The target is a NIPSNAP family protein from the Terrabacteria group.

Target sequence: MVYLVDSILVDPADASRYLELLETIYVPGAAKRGLTLVACWHTPEDLGEDVTVTAIWSFSDFAEWNEIRRKAVLDPAWHEWVEQATPLRKGGTRRFYYPASFSPLR

Starting minibinder sequence: MTKEEFIEILKKKLEELRNSSDGTSEEIQLVILLIIAVAGGLDVEWFIKEEYFFAKSPKVKKILEDAKEKLESLQ

Folding the sequences together gives this model.
Amino acid sequence: MVYLVDSILVDPADASRYLELLETIYVPGAAKRGLTLVACWHTPEDLGEDVTVTAIWSFSDFAEWNEIRRKAVLDPAWHEWVEQATPLRKGGTRRFYYPASFSPLR
Amino acid sequence: MTKEEFIEILKKKLEELRNSSDGTSEEIQLVILLIIAVAGGLDVEWFIKEEYFFAKSPKVKKILEDAKEKLESLQ
Repeated sequence: MVYLVDSILVDPADASRYLELLETIYVPGAAKRGLTLVACWHTPEDLGEDVTVTAIWSFSDFAEWNEIRRKAVLDPAWHEWVEQATPLRKGGTRRFYYPASFSPLR
Repeated sequence: MTKEEFIEILKKKLEELRNSSDGTSEEIQLVILLIIAVAGGLDVEWFIKEEYFFAKSPKVKKILEDAKEKLESLQ
């Protein structure tokens, strides 16, 4: 099992809109393409700093990841997501993880 | 330039990466995705922007910058 972690920085004023776009466009499309949503969390909006929205996904292996990417490239919903999400992002990271043997998620 | 000419440029890049000791799997997969995106008739610009946002490698960034430049010359 491979886990994909996206952590995205947005203005506090944009956090609700970014989460709405995730819920309504990205999450349904990602499920259709083979990504399993594990968790989506965000930092508090009222700390005087940018909000970090962290989404955690899973898939079997990198061969499956490459297939998921091929589906995304051909999916109009993915293009709509990118077009609407891009202006809200101030920064972010994407990292891939293998679970440790003692992890509850493996 | 035409869509077909752009695809041929990308195919040559793909062959170059596969034959190079320096070509990485990520670079190869990115060029495959670019070929699929251009051939599929979808807005390749948004694909390039998304991949560039997450890119860490200067080589990956360079591939995306070159693709954007070629895309701007499409008919």

Every structure and every effect on binding described here is a computational prediction, not a measurement.

## Variant 1: positions 50 and 56

Should the binder's Glu50 be changed to Tyr and Lys56 to Trp, recognition of the target is predicted to deteriorate sharply. In the starting design, Glu50, on helix 3, lies against the target's Trp78 and Val82 and forms a salt bridge with Arg89. Lys56, in a loop, hydrogen bonds to the backbone of the target's Arg94, though it sits near the like charge of Arg95. The variant has no reliable bound structure, so lost polar contacts and added bulk remain only possible causes.

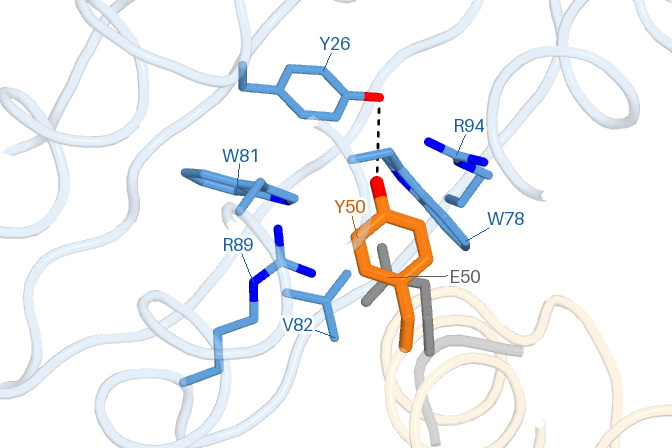
Glu50 to Tyr near the target's Trp78, Val82 and Arg89, with the old side chain gray, the new one orange and target residues blue. Throughout, dashed lines are the polar contacts of just the one model drawn; only those that persist from model to model count as bonds in the text.

## Variant 2: positions 42 and 54

Were the binder to take on Leu42 to Asn and Phe54 to Gln, the predicted result would be a large loss of binding. Leu42, in a loop, rests on the target's Leu74 and His79, while Phe54, on helix 3, covers the strand residues Asp6, Ile8, Thr93 and Arg94. Polar amides are probably poor replacements for this nonpolar packing, but no dependable complex emerges to show which change matters.

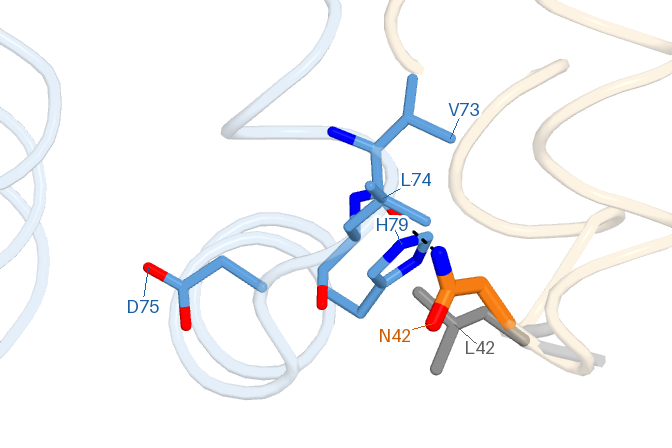
Leu42 to Asn beside the target's Leu74 and His79.

## Variant 3: positions 36 and 50

Consider Ile36 to Arg with Glu50 to Leu. The pair is predicted to hurt binding severely. Ile36, on binder helix 2, sits against the target's Arg70, Val73 and Leu74. An arginine would bring positive charge to a largely nonpolar patch beside another arginine, and Leu50 cannot form a salt bridge with the target's Arg89. Either could be costly, though the variant's placement is too uncertain to tell.

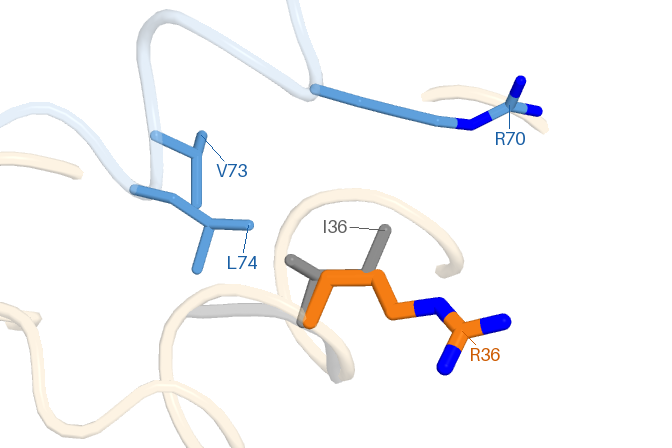
Ile36 to Arg, laid onto the earlier design's pose, with the target's Arg70, Val73 and Leu74.

## Variant 4: positions 46 and 53

Should Trp46 become Tyr and Phe53 become Val, recognition is expected to deteriorate greatly. Both lie on binder helix 3, where Trp46 meets the target's Val82, Glu83 and Thr86, and Phe53 lies over Ile8, Arg89, Gly91 and Gly92. Glycines leave room for a flat ring to approach the backbone, a space that short, branched valine may fail to fill. With no credible complex, the two effects cannot be separated.

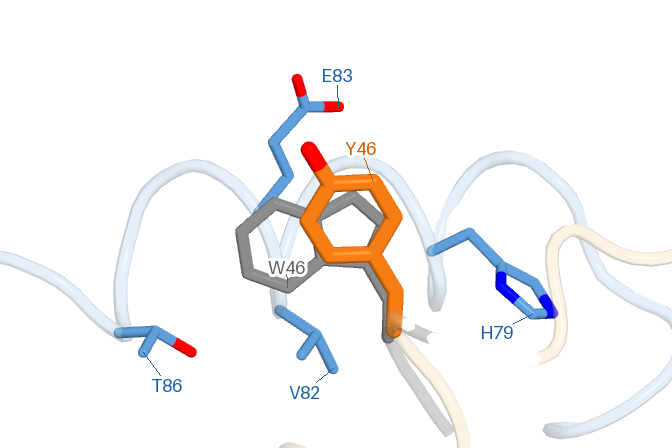
Trp46 to Tyr, laid onto the earlier design's pose, with the target's Val82, Glu83 and Thr86.

## Variant 5: positions 42 and 46

Were the binder to adopt Leu42 to Val and Trp46 to Ala, the result would be a predicted improvement in binding. Val42 keeps the leucine's contacts with the target's Leu74 and His79. Ala46 gives up the tryptophan's packing and only grazes His79 and Val82. The contacts do not explain the gain, but the large ring is evidently dispensable here, which casts suspicion on Val53 in the previous variant. Both substitutions are carried forward in the best design so far.

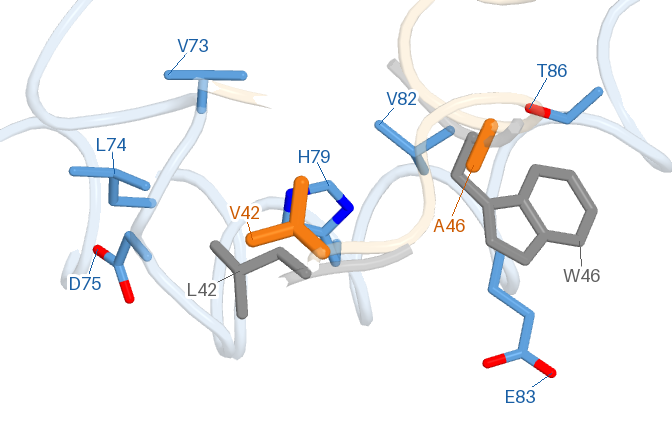
Leu42 to Val and Trp46 to Ala near the target's Leu74, His79 and Val82.

## Variant 6: positions 33 and 53

Take Leu33 to Ala with Phe53 to Asn. In the prediction, they hurt binding badly relative to the best design so far. Leu33, on binder helix 2, leans on the target's Arg69 and Arg70, whose long stems offer nonpolar surface. Alanine has little reach, and asparagine lacks the broad face that Phe53 presents to the target's glycines. No trustworthy complex results, plausibly because two packing sites are depleted at once.

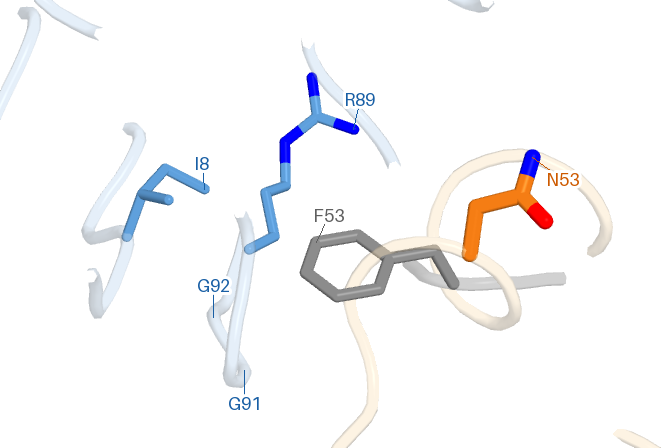
Phe53 to Asn by the target's Ile8, Arg89, Gly91 and Gly92.

## Variant 7: positions 36 and 54

Should Ile36 be replaced by Met and Phe54 by Gln, modelled recognition will deteriorate steeply. Met36 retains contact with the target's Arg70 and Leu74 and also reaches Val73. Gln54 touches and hydrogen bonds to Arg94, but loses the ring's contacts with Asp6, Ile8 and Thr93. The salt bridge from the binder's Glu26, on helix 2, to the target's Arg69 also disappears. Gln54 is the likelier culprit, suggesting that a hydrogen bond does not repay the loss of broad packing.

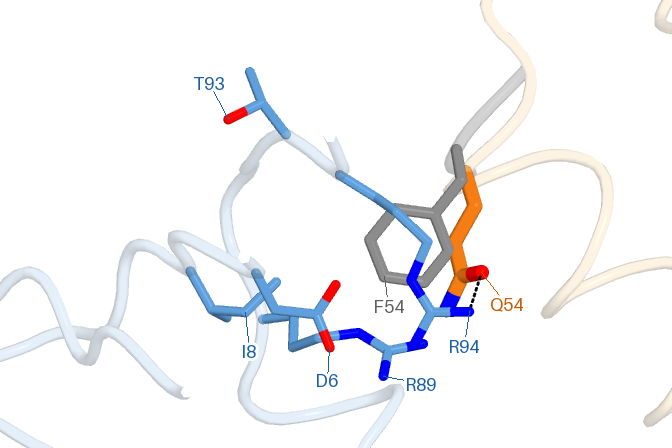
Phe54 to Gln among the target's Asp6, Ile8, Thr93 and Arg94.

## Variant 8: positions 29 and 30

Were the binder to take on Gln29 to Glu and Leu30 to Ile, an improvement in binding would be expected. Both are on helix 2. Glu29 stays against the target's Asn66 and turns the glutamine's hydrogen bond with Arg70 into a salt bridge. Ile30 just brushes Arg69, whereas the leucine had no lasting contact. Charge pairing is the more natural explanation, although neither change is tested alone. Both join Val42 and Ala46 in the best design so far.

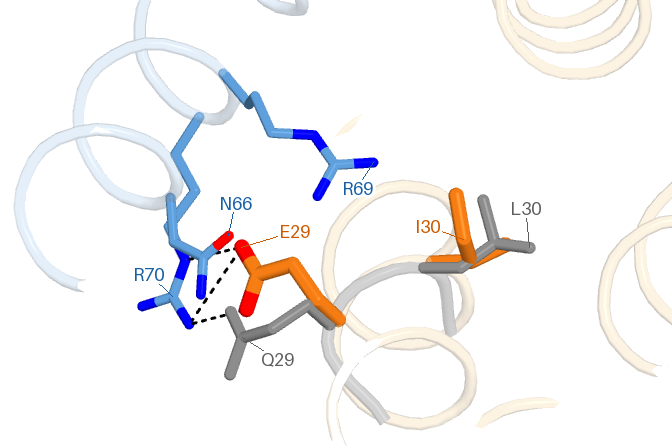
Gln29 to Glu and Leu30 to Ile facing the target's Asn66, Arg69 and Arg70.

## Variant 9: positions 20 and 43

Consider Ser20 to Asn with Asp43 to Ser. They leave predicted binding about the same. Binder position 20, in a loop, makes no steady target contact with either side chain. Asp43, also in a loop, had a backbone hydrogen bond to the target's His79 in the starting design but now only skims it, as does serine. Such peripheral sites seem to tolerate small polar replacements. Neither is kept.

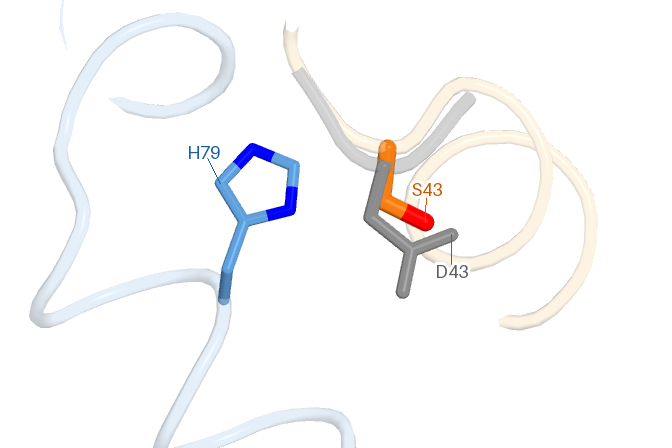
Asp43 to Ser near the target's His79.

## Variant 10: positions 47 and 50

Should Phe47 become Tyr and Glu50 become Ser, recognition is predicted to continue essentially unaltered. Tyr47, on binder helix 3, preserves the ring's packing against the target's Val73 and Trp78. Ser50 still meets Trp78 and Val82 but loses the salt bridge to Arg89. That bridge therefore appears optional, unless the tyrosine compensates, so its loss alone probably does not explain variants 1 and 3. The best design so far is unchanged.

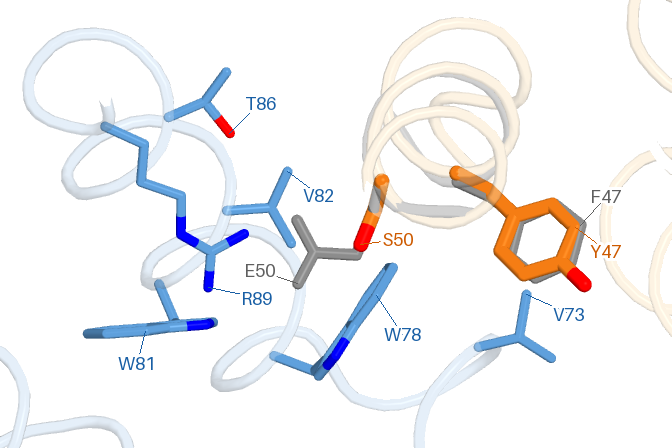
Phe47 to Tyr and Glu50 to Ser with the target's Val73, Trp78, Val82 and Arg89.

## Variant 11: positions 43 and 54

Were the binder to acquire Asp43 to Ile and Phe54 to Asp, the computed result would be a heavy loss of binding. No reliable complex is found. Since Asp43 hardly meets the target's His79, position 54 is the stronger suspect. Aspartate there would remove the ring from the target's Ile8 and bring negative charge near Asp6, which the neighboring Arg94 may not offset.

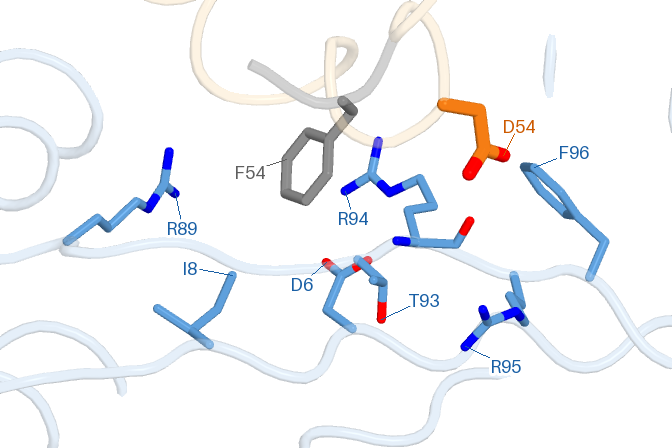
Phe54 to Asp, laid onto the earlier design's pose, with the target's Asp6, Ile8, Thr93 and Arg94.

## Variant 12: positions 51 and 53

Take Glu51 to Leu with Phe53 to Val. They are predicted to hurt binding greatly. Glu51, on binder helix 3, forms a salt bridge with the target's Arg69, which leucine scarcely reaches. Val53 holds none of the ring's contacts with Ile8, Arg89, Gly91 and Gly92, and the neighboring Phe54 loses touch with the target's Asp6. Valine appears too short for this site, although the broken salt bridge may share the cost.

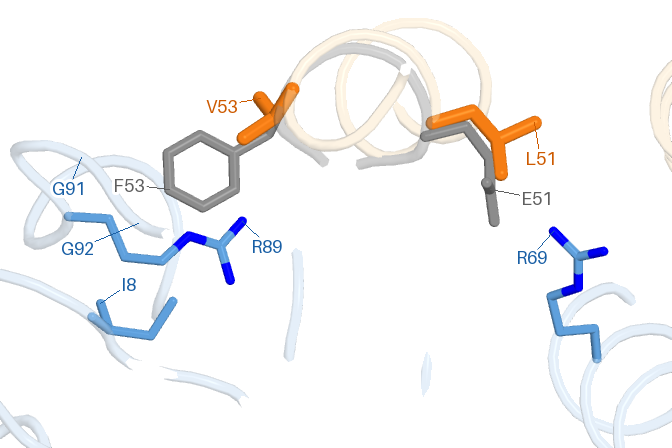
Glu51 to Leu and Phe53 to Val with the target's Ile8, Arg69, Arg89, Gly91 and Gly92.

## Variant 13: positions 29 and 47

Should Glu29 be changed to Ser and Phe47 to Tyr, recognition is expected to deteriorate. Tyr47 again keeps its place on the target's Val73 and Trp78. Ser29 loses the salt bridge with Arg70 and makes only glancing contact with Asn66 and Arg69. Because Tyr47 is tolerated in variant 10, the loss probably comes from position 29, in keeping with a preference for a long acidic side chain.

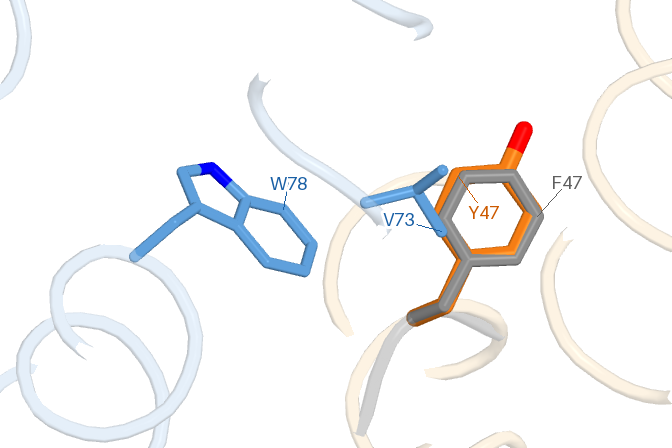
Phe47 to Tyr against the target's Val73 and Trp78.

## Variant 14: positions 50 and 53

Were the binder to adopt Glu50 to Gln and Phe53 to Met, a loss of binding would be predicted. Gln50 remains against the target's Trp78 and Val82, with a hydrogen bond to Arg89 replacing the salt bridge. Met53 keeps Arg89 but loses Ile8, Gly91 and Gly92. The decline is milder than in the variants with Val or Asn at 53, perhaps because methionine fills part of the ring's space, though the accompanying substitutions differ.

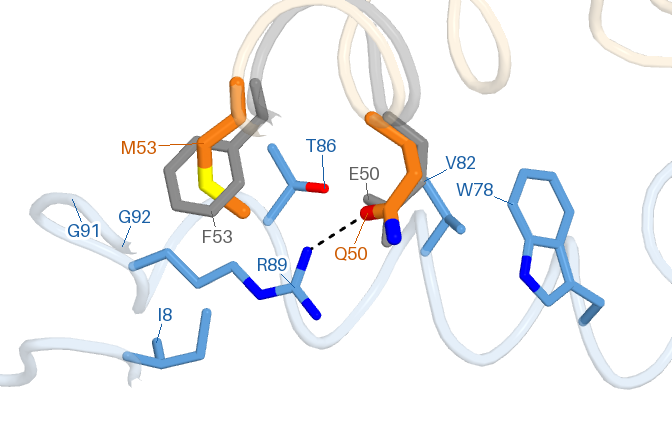
Glu50 to Gln and Phe53 to Met with the target's Ile8, Trp78, Val82, Arg89, Gly91 and Gly92.

## Variant 15: positions 50 and 56

Consider Glu50 to Ile with Lys56 to Asp. The pair hurts modelled binding severely. Ile50 keeps the packing on the target's Trp78 and Val82 but not the bridge to Arg89. Asp56 replaces a like-charge encounter with a salt bridge to the target's Arg95, while the binder's distant Glu26 loses its bridge to Arg69. The local contacts do not readily explain so large a drop, and a new charge pair evidently need not improve the whole interface.

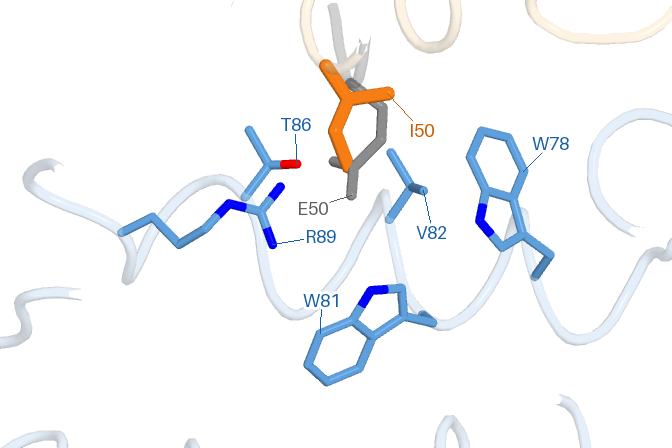
Glu50 to Ile near the target's Trp78, Val82 and Arg89.

## Variant 16: positions 33 and 47

Should Leu33 become Tyr and Phe47 become Glu, predicted recognition will deteriorate sharply. Tyr33 leaves the target's Arg69 and Arg70 for Val73. Glu47 trades packing on Val73 and Trp78 for hydrogen bonds to Trp78 and His79, also resting against the latter. The binder's Ile32 now meets Arg70, but Glu26 loses Arg69 and Val42 loses Leu74. These scattered changes suggest that the binder shifts into a poorer fit.

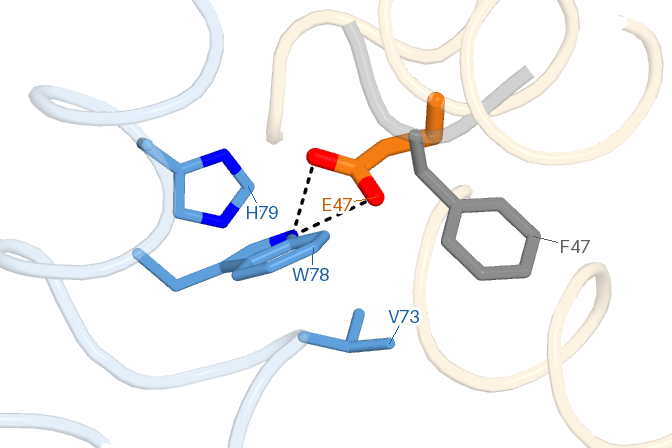
Phe47 to Glu with the target's Val73, Trp78 and His79.

## Variant 17: positions 53 and 54

Were the binder to take on Phe53 to Glu and Phe54 to Asn, the expected result would be a large loss of binding. The two rings together cover the target's Asp6, Ile8, Arg89 and Gly91 through Arg94. Without them, no convincing complex is obtained. Although nearby arginines offer polar partners, this surface appears to depend on aromatic packing.

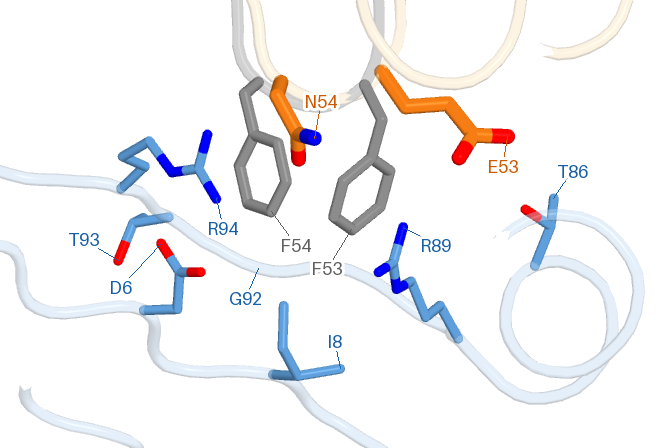
Phe53 to Glu and Phe54 to Asn, laid onto the earlier design's pose, with the target's Asp6, Ile8, Arg89, Gly92 and Arg94.

## The final design

The best design overall is variant 8, carrying Gln29 to Glu, Leu30 to Ile, Leu42 to Val and Trp46 to Ala. It is predicted to bind better than the starting design, and its interface is modelled with confidence.

Final sequence: MTKEEFIEILKKKLEELRNSSDGTSEEIEIVILLIIAVAGGVDVEAFIKEEYFFAKSPKVKKILEDAKEKLESLQ

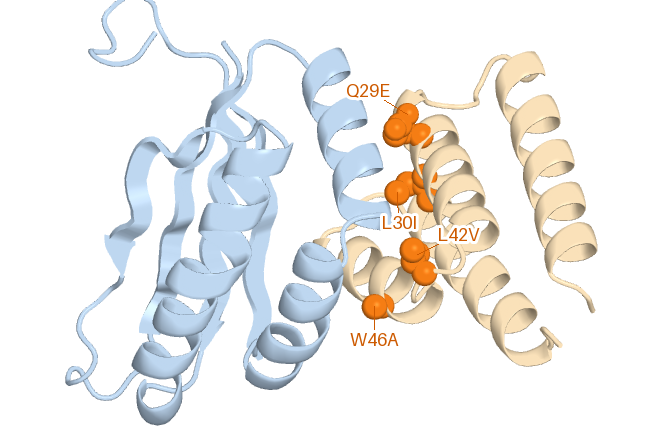
The final complex, with the target pale blue, the binder pale orange and side chains that differ from the start as orange spheres.

## What the target wants

Every variant changes two residues, so individual preferences are inferences. The predictions most consistently favor phenylalanine at binder positions 53 and 54, covering the target's strands around Ile8 and Gly91 to Arg94. Every variant replacing either ring fares worse.

Along the target's helices, they favor an aromatic residue at binder position 47, Phe or Tyr, against Val73 and Trp78, supported by aliphatic residues at 33, 36 and 42. Alanine suffices at 46 alongside Val42. They also favor glutamates at 26 and 51 facing the target's Arg69, and at 29 facing Arg70. Binder position 50 accepts Ser as well as Glu, at least alongside Tyr47, while 20 and 43 tolerate small polar changes.

The predictions argue against smaller or polar replacements for the three rings, charged or polar residues at the aliphatic sites, and large hydrophobic residues at 50, though these last always appear with another suspect change. A new hydrogen bond or salt bridge looks most promising where it leaves the surrounding contacts intact.